Side-chain substitutions in a minibinder against a bacterial acetyltransferase

The starting design was a helical minibinder of 68 residues, modeled with its first and third helices against a bacterial ribosomal-protein-alanine N-acetyltransferase. All structures and binding effects were computed, not measured.

Target sequence: MISLIKLSEEAFTLYRDQILAIEKASFPSPWGARAFLEEARNPVSYLWALRKGEHILGYICFWMFAGEVHLLNIAIHPQHRRQGLGTALLKKMKSFALSQAIEKIYLEVRPSNVAARRFYTKAGFQERGRRKRYYTDTGEDAIVMSLELFDRSESRAERCGAAGMTFSTSEAQKDFEVSKKRIDLPF

Starting binder sequence: MEDYYIDAYIIIDLLAKFRELVQYDKSKEDKEKFLKELKKKKKNNKFSKEGDEIIKFLIDRVEELIKE

Co-folded model of the target and the binder:
């Protein structure tokens, strides 16, 4: 049975070696233990794992603040990839964000990470722009992608002011990310 | 109407800077510079309750990292 668990400081410590091994196998610039611990402490950060018995199959990390979600990290154990676990993690994050009235989810991805770009496109994310030289380790641009959590066709079907309440912090968020490195997402 | 959009923009920027500071194990000098920025932002801005809690969290964590 696969469970979704919160990685508190204590839970991260218990599964530390497994999480760091997955991270190292997944990214050219992997997070260290300190980065995971600080996210476990951060009041607006959500760090969740998929667990089967005593084994970590994957994890997701995102910030939720001021009506937005920012996906920071998602990784699946190499031996469990391409079995829908990444999609399941994204679905759990999306369902939670909807329950909190979040309208948009943002992420950044390297242009060279074709597998991640395909994954996010299949999940409904759309490319919105680029931040030049965002990744300081390679000088690569970041592709900014976003996902609308409320379908505009549903808004039409409802014929309510909900469709007219479109507001966005995505433009301010794009400016925020110009000079900062974002976490590359593996697949 | 509050300035929540400015609040979010500043707070997300500070969170991202903190993440880089931790991820790349920046120097004590860089940590001290960031701590000054955090305290200046806290002094010079009116944040939401959630924003104030986040910036206090960041100040506390950077102070601990400097001691290490």
């Amino acid at each position: 049975m696969i469970s979704l668990i919160k990685l508190s400081e204590e839970a991260f410590t218990l599964y530390r070696d497994q999480i760091l091994a997955i991270e190292k196998a997944s990214f050219p610039s992997p997070w260290g233990a300190r980065a995971f611990l600080e996210e476990a402490r951060n009041p607006v950060s959500y760090l969740w794992a998929l667990r089967k018995g005593e084994h970590i199959l994957g994890y997701i990390c995102f910030w939720m603040f001021a009506g937005e979600v920012h996906l920071l990290n998602i990784a699946i154990h190499p031996q469990h990839r391409r079995q829908g676990l990444g999609t399941a993690l994204l679905k759990k994050m999306k369902s939670f964000a909807l329950s909190q009235a979040i309208e948009k989810i943002y992420l950044e991805v390297r242009p060279s990470n074709v597998a991640a770009r395909r994954f996010y496109t299949k999940a409904g994310f759309q490319e919105r722009g680029r931040r030049k030289r965002y990744y300081t380790d390679t000088g690569e641009d970041a592709i900014v992608m976003s996902l609308e959590l409320f379908d505009r066709s549903e808004s039409r079907a409802e014929r309510c002011g909900a469709a007219g309440m479109t507001f966005s912090t995505s433009e301010a968020q794009k400016d925020f990310e110009v000079s900062k490195k974002r976490i590359d997402l593996p697949f | 109407m509050e300035d929540y959009y400015i609040d979010a923009y500043i707070i997300i920027d500070l969170l991202a800077k903190f993440r880089e500071l931790v991820q790349y194990d920046k120097s004590k000098e860089d940590k001290e510079k960031f701590l000054k920025e955090l305290k200046k932002k806290k002094k010079n801005n009116k944040f939401s309750k959630e924003g104030d809690e986040i910036i206090k969290f960041l100040i506390d964590r950077v102070e601990e990292l400097i001691k290490e």

On helix 1, binder A8, I11, I12 and L15 covered a strand surface formed by target W63, F65 and H70, while R19 and Q23 reached target W31. On helix 3, binder E50, I54 and F57 lay along target R41 to V44 and F65. Binder R61 and E68 formed salt bridges with target E38 and R34, respectively. Below, substitutions refer to the binder, and target residues are labeled as such.

The first step was D7E+A8R+A16R, on helix 1. D7 had grazed target F65, A8 had packed against it, and A16 had touched target F176. The variant's predicted hold on the target was stronger, and it became the best design so far. In a shifted pose, E7 packed on target F65, R8 bonded to the backbone of target A66 and paired with target E68, and R16 paired with target E108. Long cationic side chains probably suited these carboxylates, which alanine could not engage, although no substitution was isolated.

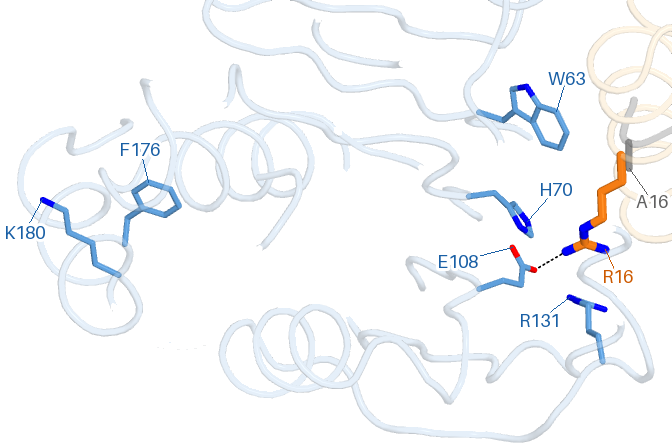
A16R (old side chain gray, new orange) with target W63, E108 and R131 (blue). In every panel, a dashed line is a polar contact in that particular model; some don't hold up in repeat predictions, and the text doesn't count them.

Next came Y4R+Q23K+F57W. Y4 had hydrogen-bonded to the backbone of target A66, Q23 to that of target S29 and P30, and F57 had packed on target R41, N42 and P43. Placed in the best design so far, these left predicted binding about where it was and were not kept. R4 had no steady contact, K23 retained the bond to target S29, and W57 covered the same patch as phenylalanine, suggesting that either aromatic ring fitted.

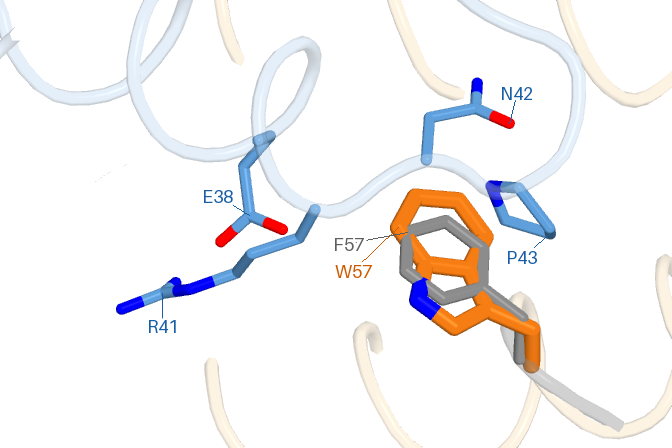
F57W with target R41, N42 and P43.

Y4R+F57W+L65F repeated two of those substitutions and changed L65, which had packed on target R34. This binder was predicted roughly to match the best design so far and was set aside. R4 only brushed target A66, while both new rings kept their predecessors' partners, so the extra bulk apparently added little.

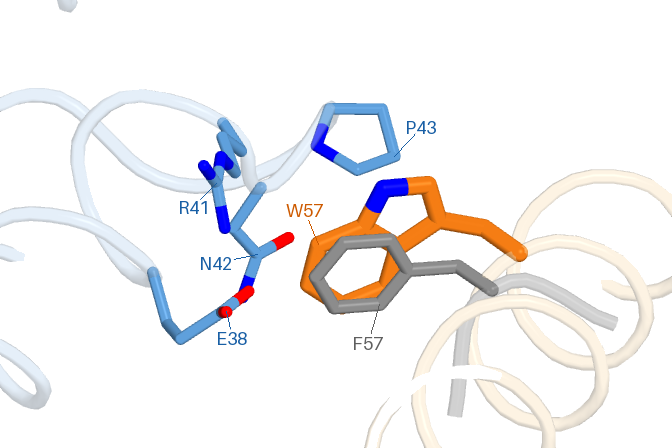
F57W with target E38 and R41 to P43.

In L15K+R19N+L65E, the replaced residues had contacted target W63, Y134 and R34, respectively. The modeled complex suggested much looser binding. The pose moved, N19 made little contact, and R8 lost target A66 and E68. New salt bridges, from K15 to target E39 and from E65 to target R34, did not compensate. A charge beside the ring of target W63 may have been costly.

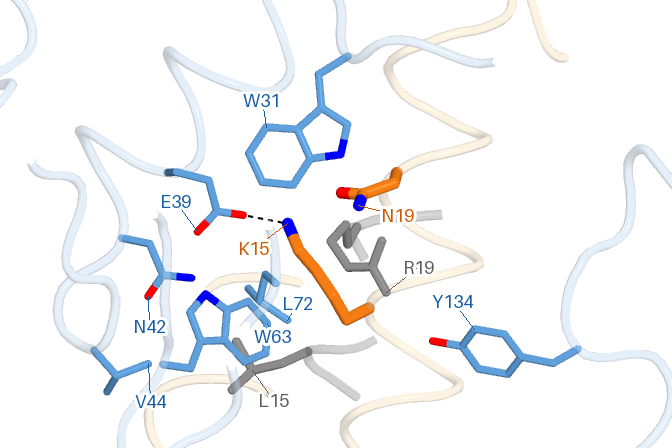
L15K and R19N with target W31, E39, W63 and Y134.

R19Y+V22I+R61N altered the hydrogen bond from R19 to target Y134, the packing of V22 on target R34, A35 and E38, and the R61 salt bridge to target E38. It was expected to come out behind the best design so far. In a shifted pose, Y19 hydrogen-bonded to target E38, E39 and N42, and I22 kept valine's partners. The short, neutral N61 hardly reached the target, so the missing salt bridge was a plausible cause.

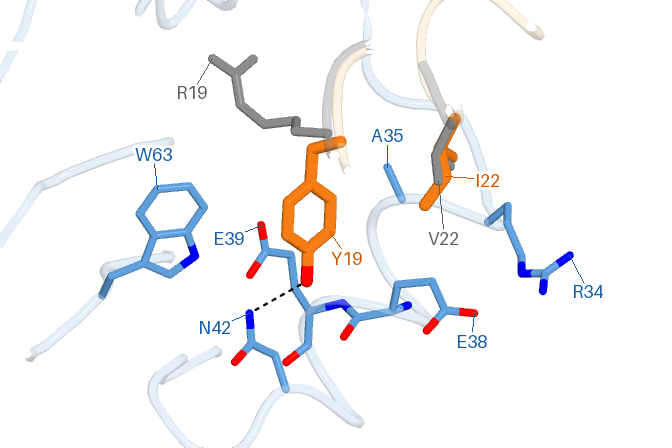
R19Y and V22I with target R34, E38, E39 and N42, the old binder laid onto the new pose.

The following step was R8E+F18A+Q23L+L65Y. R8 had paired with target E68, F18 had packed on target E38, Q23 had bonded to target backbone, and L65 had touched target R34. The variant's computed hold was weaker. Y65 kept its contact, but E8 faced a like charge, A18 lost touch with the target, and L23 could pack on target W31 without hydrogen-bonding. Any of these could have contributed.

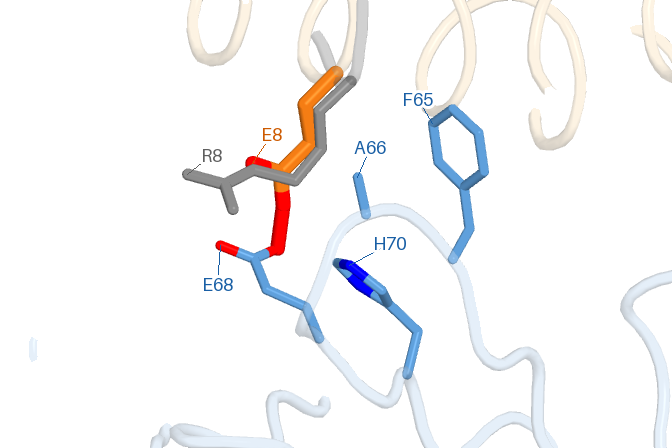
R8E with target F65, A66 and E68.

R8V+F18K+R19Y+G51W changed the residues contacting target E68, E38 and Y134, together with a glycine that grazed target F65. Predicted binding shifted very unfavorably. K18 paired with target E38, Y19 bonded to target W31, and W51 packed on target F65 and A66. However, V8 lacked arginine's polar contacts, and E7 and E50 came off target F65, perhaps displaced by the tryptophan.

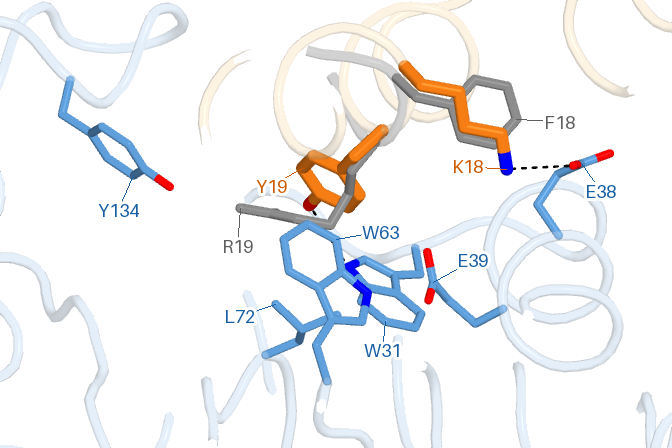
R19Y and F18K with target W31, E38 and Y134.

L15M+E50W+F57L replaced residues that had packed, in order, on target W63, on target V44 and F65, and on target R41 to P43. This binder was predicted to underperform the best design so far by a wide margin. M15 retained target W63 and added target V44, but W50 scarcely made contact and L57 touched only target N42. Leucine probably lacked the broad face needed to cover that loop.

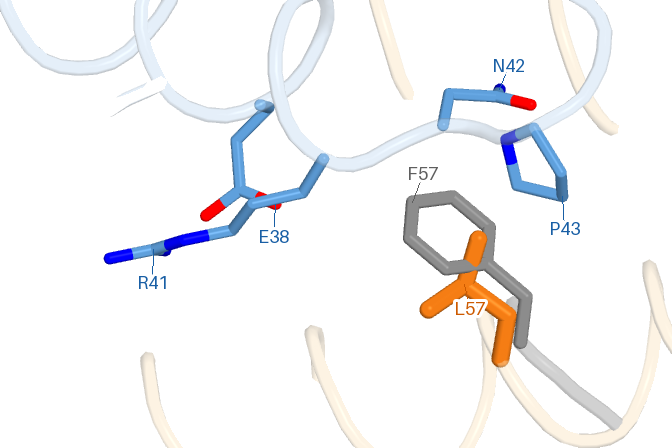
F57L with target R41, N42 and P43.

E50D+I54Y+F57M was confined to helix 3, where E50 and I54 had shared target V44 and F65, and F57 had covered the neighboring loop. The model indicated markedly looser binding. The pose changed, D50 had no steady partner, Y54 packed on target N42 and V44, and M57 held only target P43. The result again suggested a need for a ring at position 57, though the shorter D50 or bulkier Y54 could also have mattered.

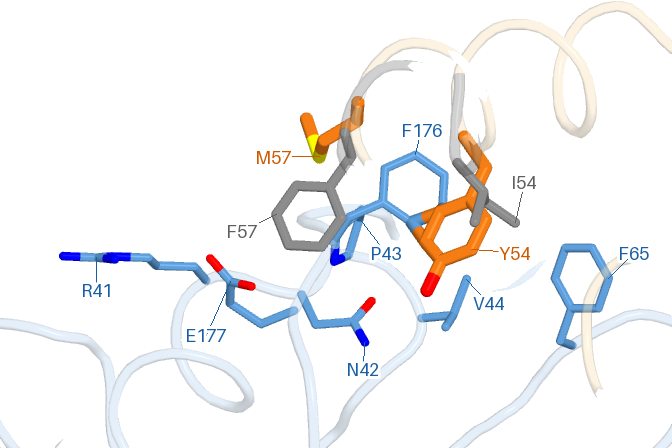
F57M and I54Y with target R41 to V44 and F65.

In F18Y+R61H+E68S, F18 and R61 had both contacted target E38, and binder E68 had paired with target R34. The variant was expected to fall far behind the best design so far. Y18 and H61 each hydrogen-bonded to target E38, while S68 made no lasting contact. Neutral hydrogen bonds may have been poor replacements for the salt bridges to this charged target helix, even though new ion pairs formed elsewhere.

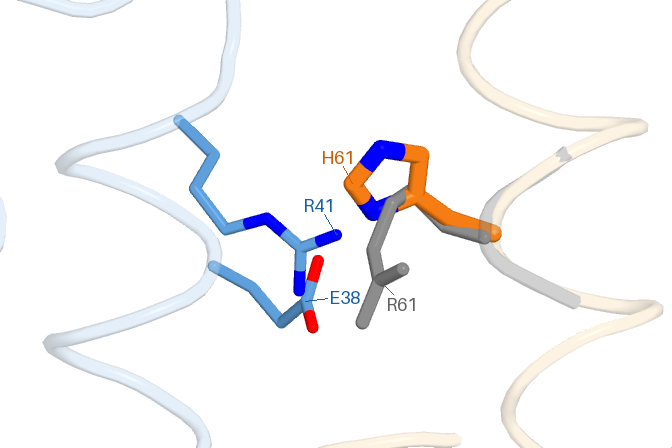
R61H with target E38 and R41.

D3P+Q23K+E29K+E50K combined two positions without steady contacts, 3 and 29, with Q23 at the target W31 loop and E50 on target V44 and F65. The predicted hold was essentially unchanged, and the variant was not kept. P3 and K29 stayed off the target, and K23 bonded to the backbone of target S29. K50 preserved glutamate's packing despite the charge reversal, suggesting that the sign of the charge mattered little there.

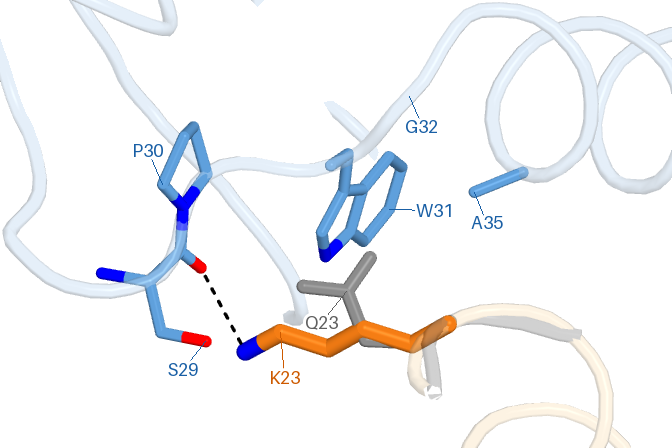
Q23K with target S29, P30 and W31.

R8Y+L15T+E50M+G51W changed three residues touching target F65, along with L15 on target W63. Computed binding shifted sharply for the worse. No reliable pose emerged, so contacts could not explain the result. Losing the R8 salt bridge and shrinking the nonpolar side chain at position 15 were possible causes.

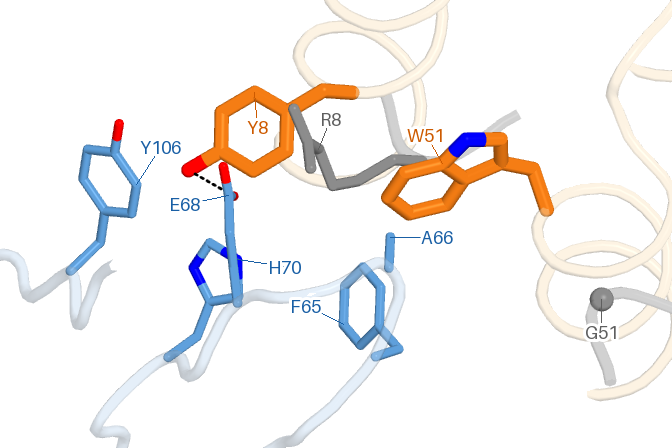
R8Y and G51W with target F65, A66 and E68.

The next step was Y4R+R19H+I54T+F57W. Y4 had bonded to target A66 and R19 to target Y134, while I54 had packed on target V44 and F65, and F57 on target R41 to P43. This binder was predicted to outbind the best design so far and replaced it. R4 and W57 kept the old contacts, T54 barely reached the target, and H19 packed on target W31 and hydrogen-bonded to target W31 and E39. Q23 and E50 gained backbone bonds to target G32 and A66, respectively. Since Y4R and F57W had appeared in neutral variants, the compact polar ring of H19 or the smaller T54 may have improved the fit, but neither was tested alone.

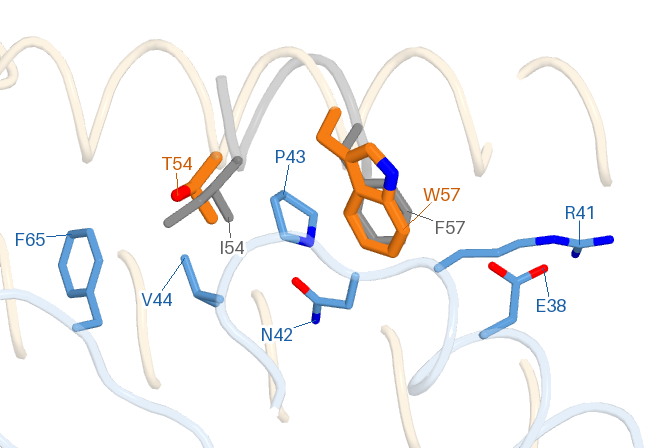
F57W and I54T with target R41 to V44 and F65.

On this new background, R8P+H19P+Y24R+E50A replaced R8 and E50, both bonded to target A66, H19 at target W31, and Y24, which grazed target T136. The modeled complex suggested far looser binding. P8 merely packed on target A66, and the other new residues made little or no contact. Besides removing polar contacts, the prolines probably strained helix 1.

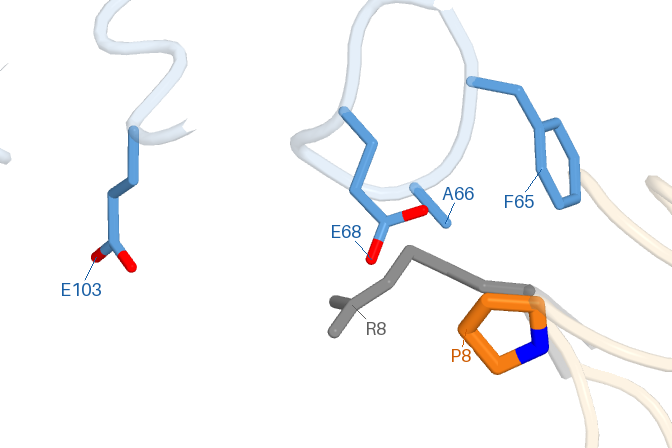
R8P with target F65, A66 and E68.

In Y9I+E50K+L65F, Y9 had no steady partner, E50 had contacted target F65 and A66, and L65 had brushed target R34 and E38. The variant was expected to be about level with the best design so far and was dropped. I9 remained free, and binder F65 packed on target R34. K50 packed on target V44 and F65 and bonded to the backbone of target P43, apparently trading one backbone bond for another.

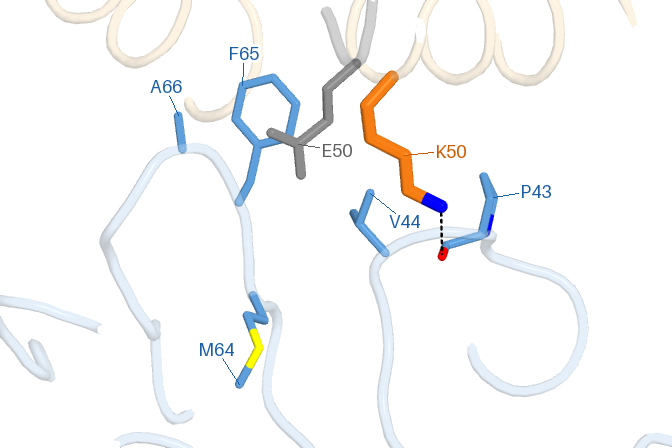
E50K with target P43, V44, F65 and A66.

Y9I+Q23K+L65F instead changed Q23, which had bonded to the backbone of target P30 and G32. The predicted hold was again about the same, and the variant was not adopted. K23 bonded to target S29 and still packed on target W31, suggesting that this loop accepted either long hydrogen-bond donor. R16 lost its salt bridge to target E108 without evident cost.

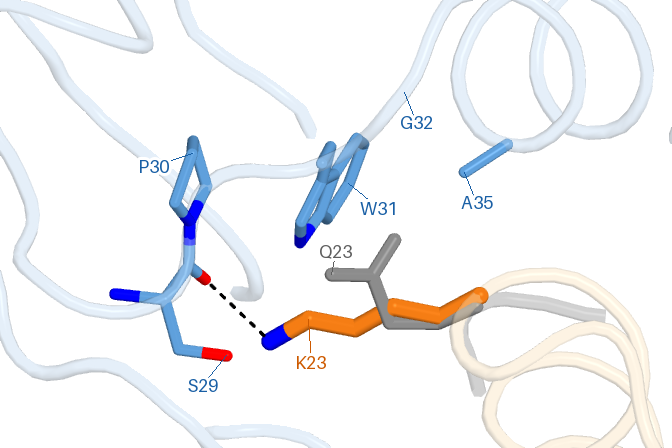
Q23K with target S29 to G32.

E7R+I11F+I12L+F18M altered three residues packed on target F65, plus F18 on target E38. Predicted binding shifted unfavorably. F11 and L12 kept their partners, but R7 lost contact, M18 barely met target E38, and R4 and R8 each lost a contact with target A66. Poorer seating of the start of helix 1 may have been responsible.

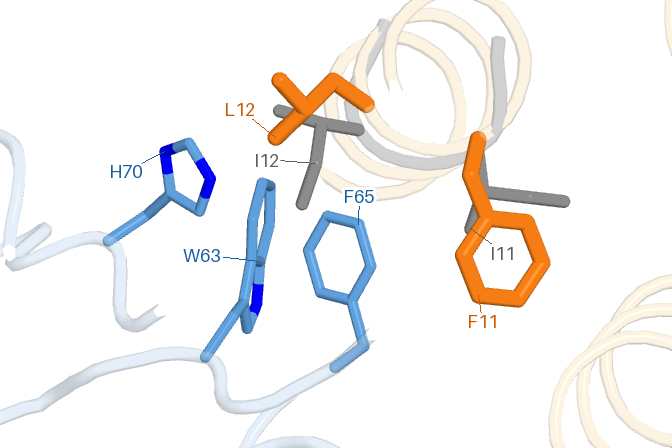
I12L and I11F with target W63, F65 and H70.

E7I+I11L+E20K+E50L replaced three residues touching target F65, and E20, which had no steady partner. This binder was predicted to underperform the best design so far. L11 stayed on target F65 and K20 bonded to the backbone of target Y134, but I7 lost contact and L50 held only target V44. Branched nonpolar residues seemed unable to match glutamate's reach or hydrogen bonding.

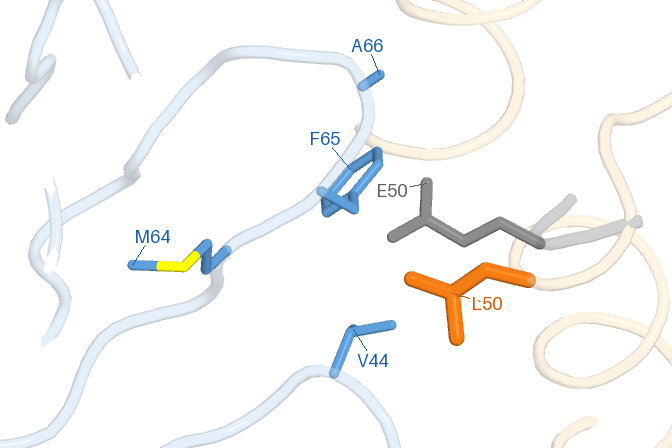
E50L with target V44, F65 and A66.

The best design overall carried Y4R+D7E+A8R+A16R+R19H+I54T+F57W. It was predicted to bind better than the starting design, with a confidently modeled interface.

Final binder sequence: MEDRYIERYIIIDLLRKFHELVQYDKSKEDKEKFLKELKKKKKNNKFSKEGDETIKWLIDRVEELIKE

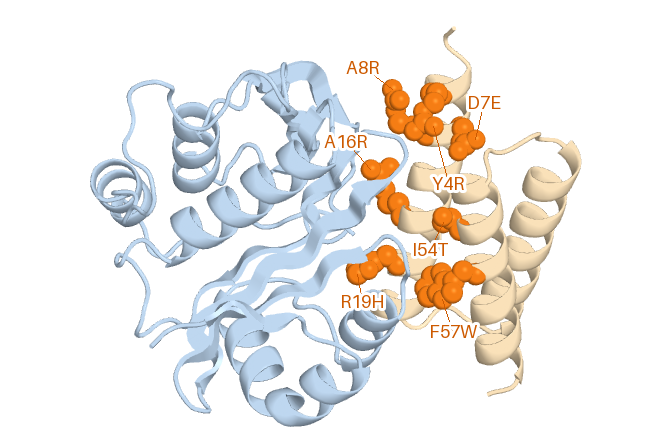
The final complex, with the target pale blue, the binder pale orange and side chains differing from the start as orange spheres.

The predictions favored a nonpolar center, with binder I11, I12 and L15 on target W63, F65 and H70, bordered by long polar side chains. These included E7 on target F65, R8 at target A66 and E68, R16 near target E108, and glutamate or lysine at position 50. Target W31 and its loop suited histidine at 19 and glutamine or lysine at 23. The target R41 to P43 patch suited an aromatic residue at 57, while F18, R61 and binder E68 engaged target E38 and R34. Although substitutions were always made in groups, the predictions argued against replacing R8, L15, F18 or R61, removing the ring at 57, placing bulky residues at 51 or 54, making position 50 short or nonpolar, and introducing prolines within the contacting stretch of helix 1.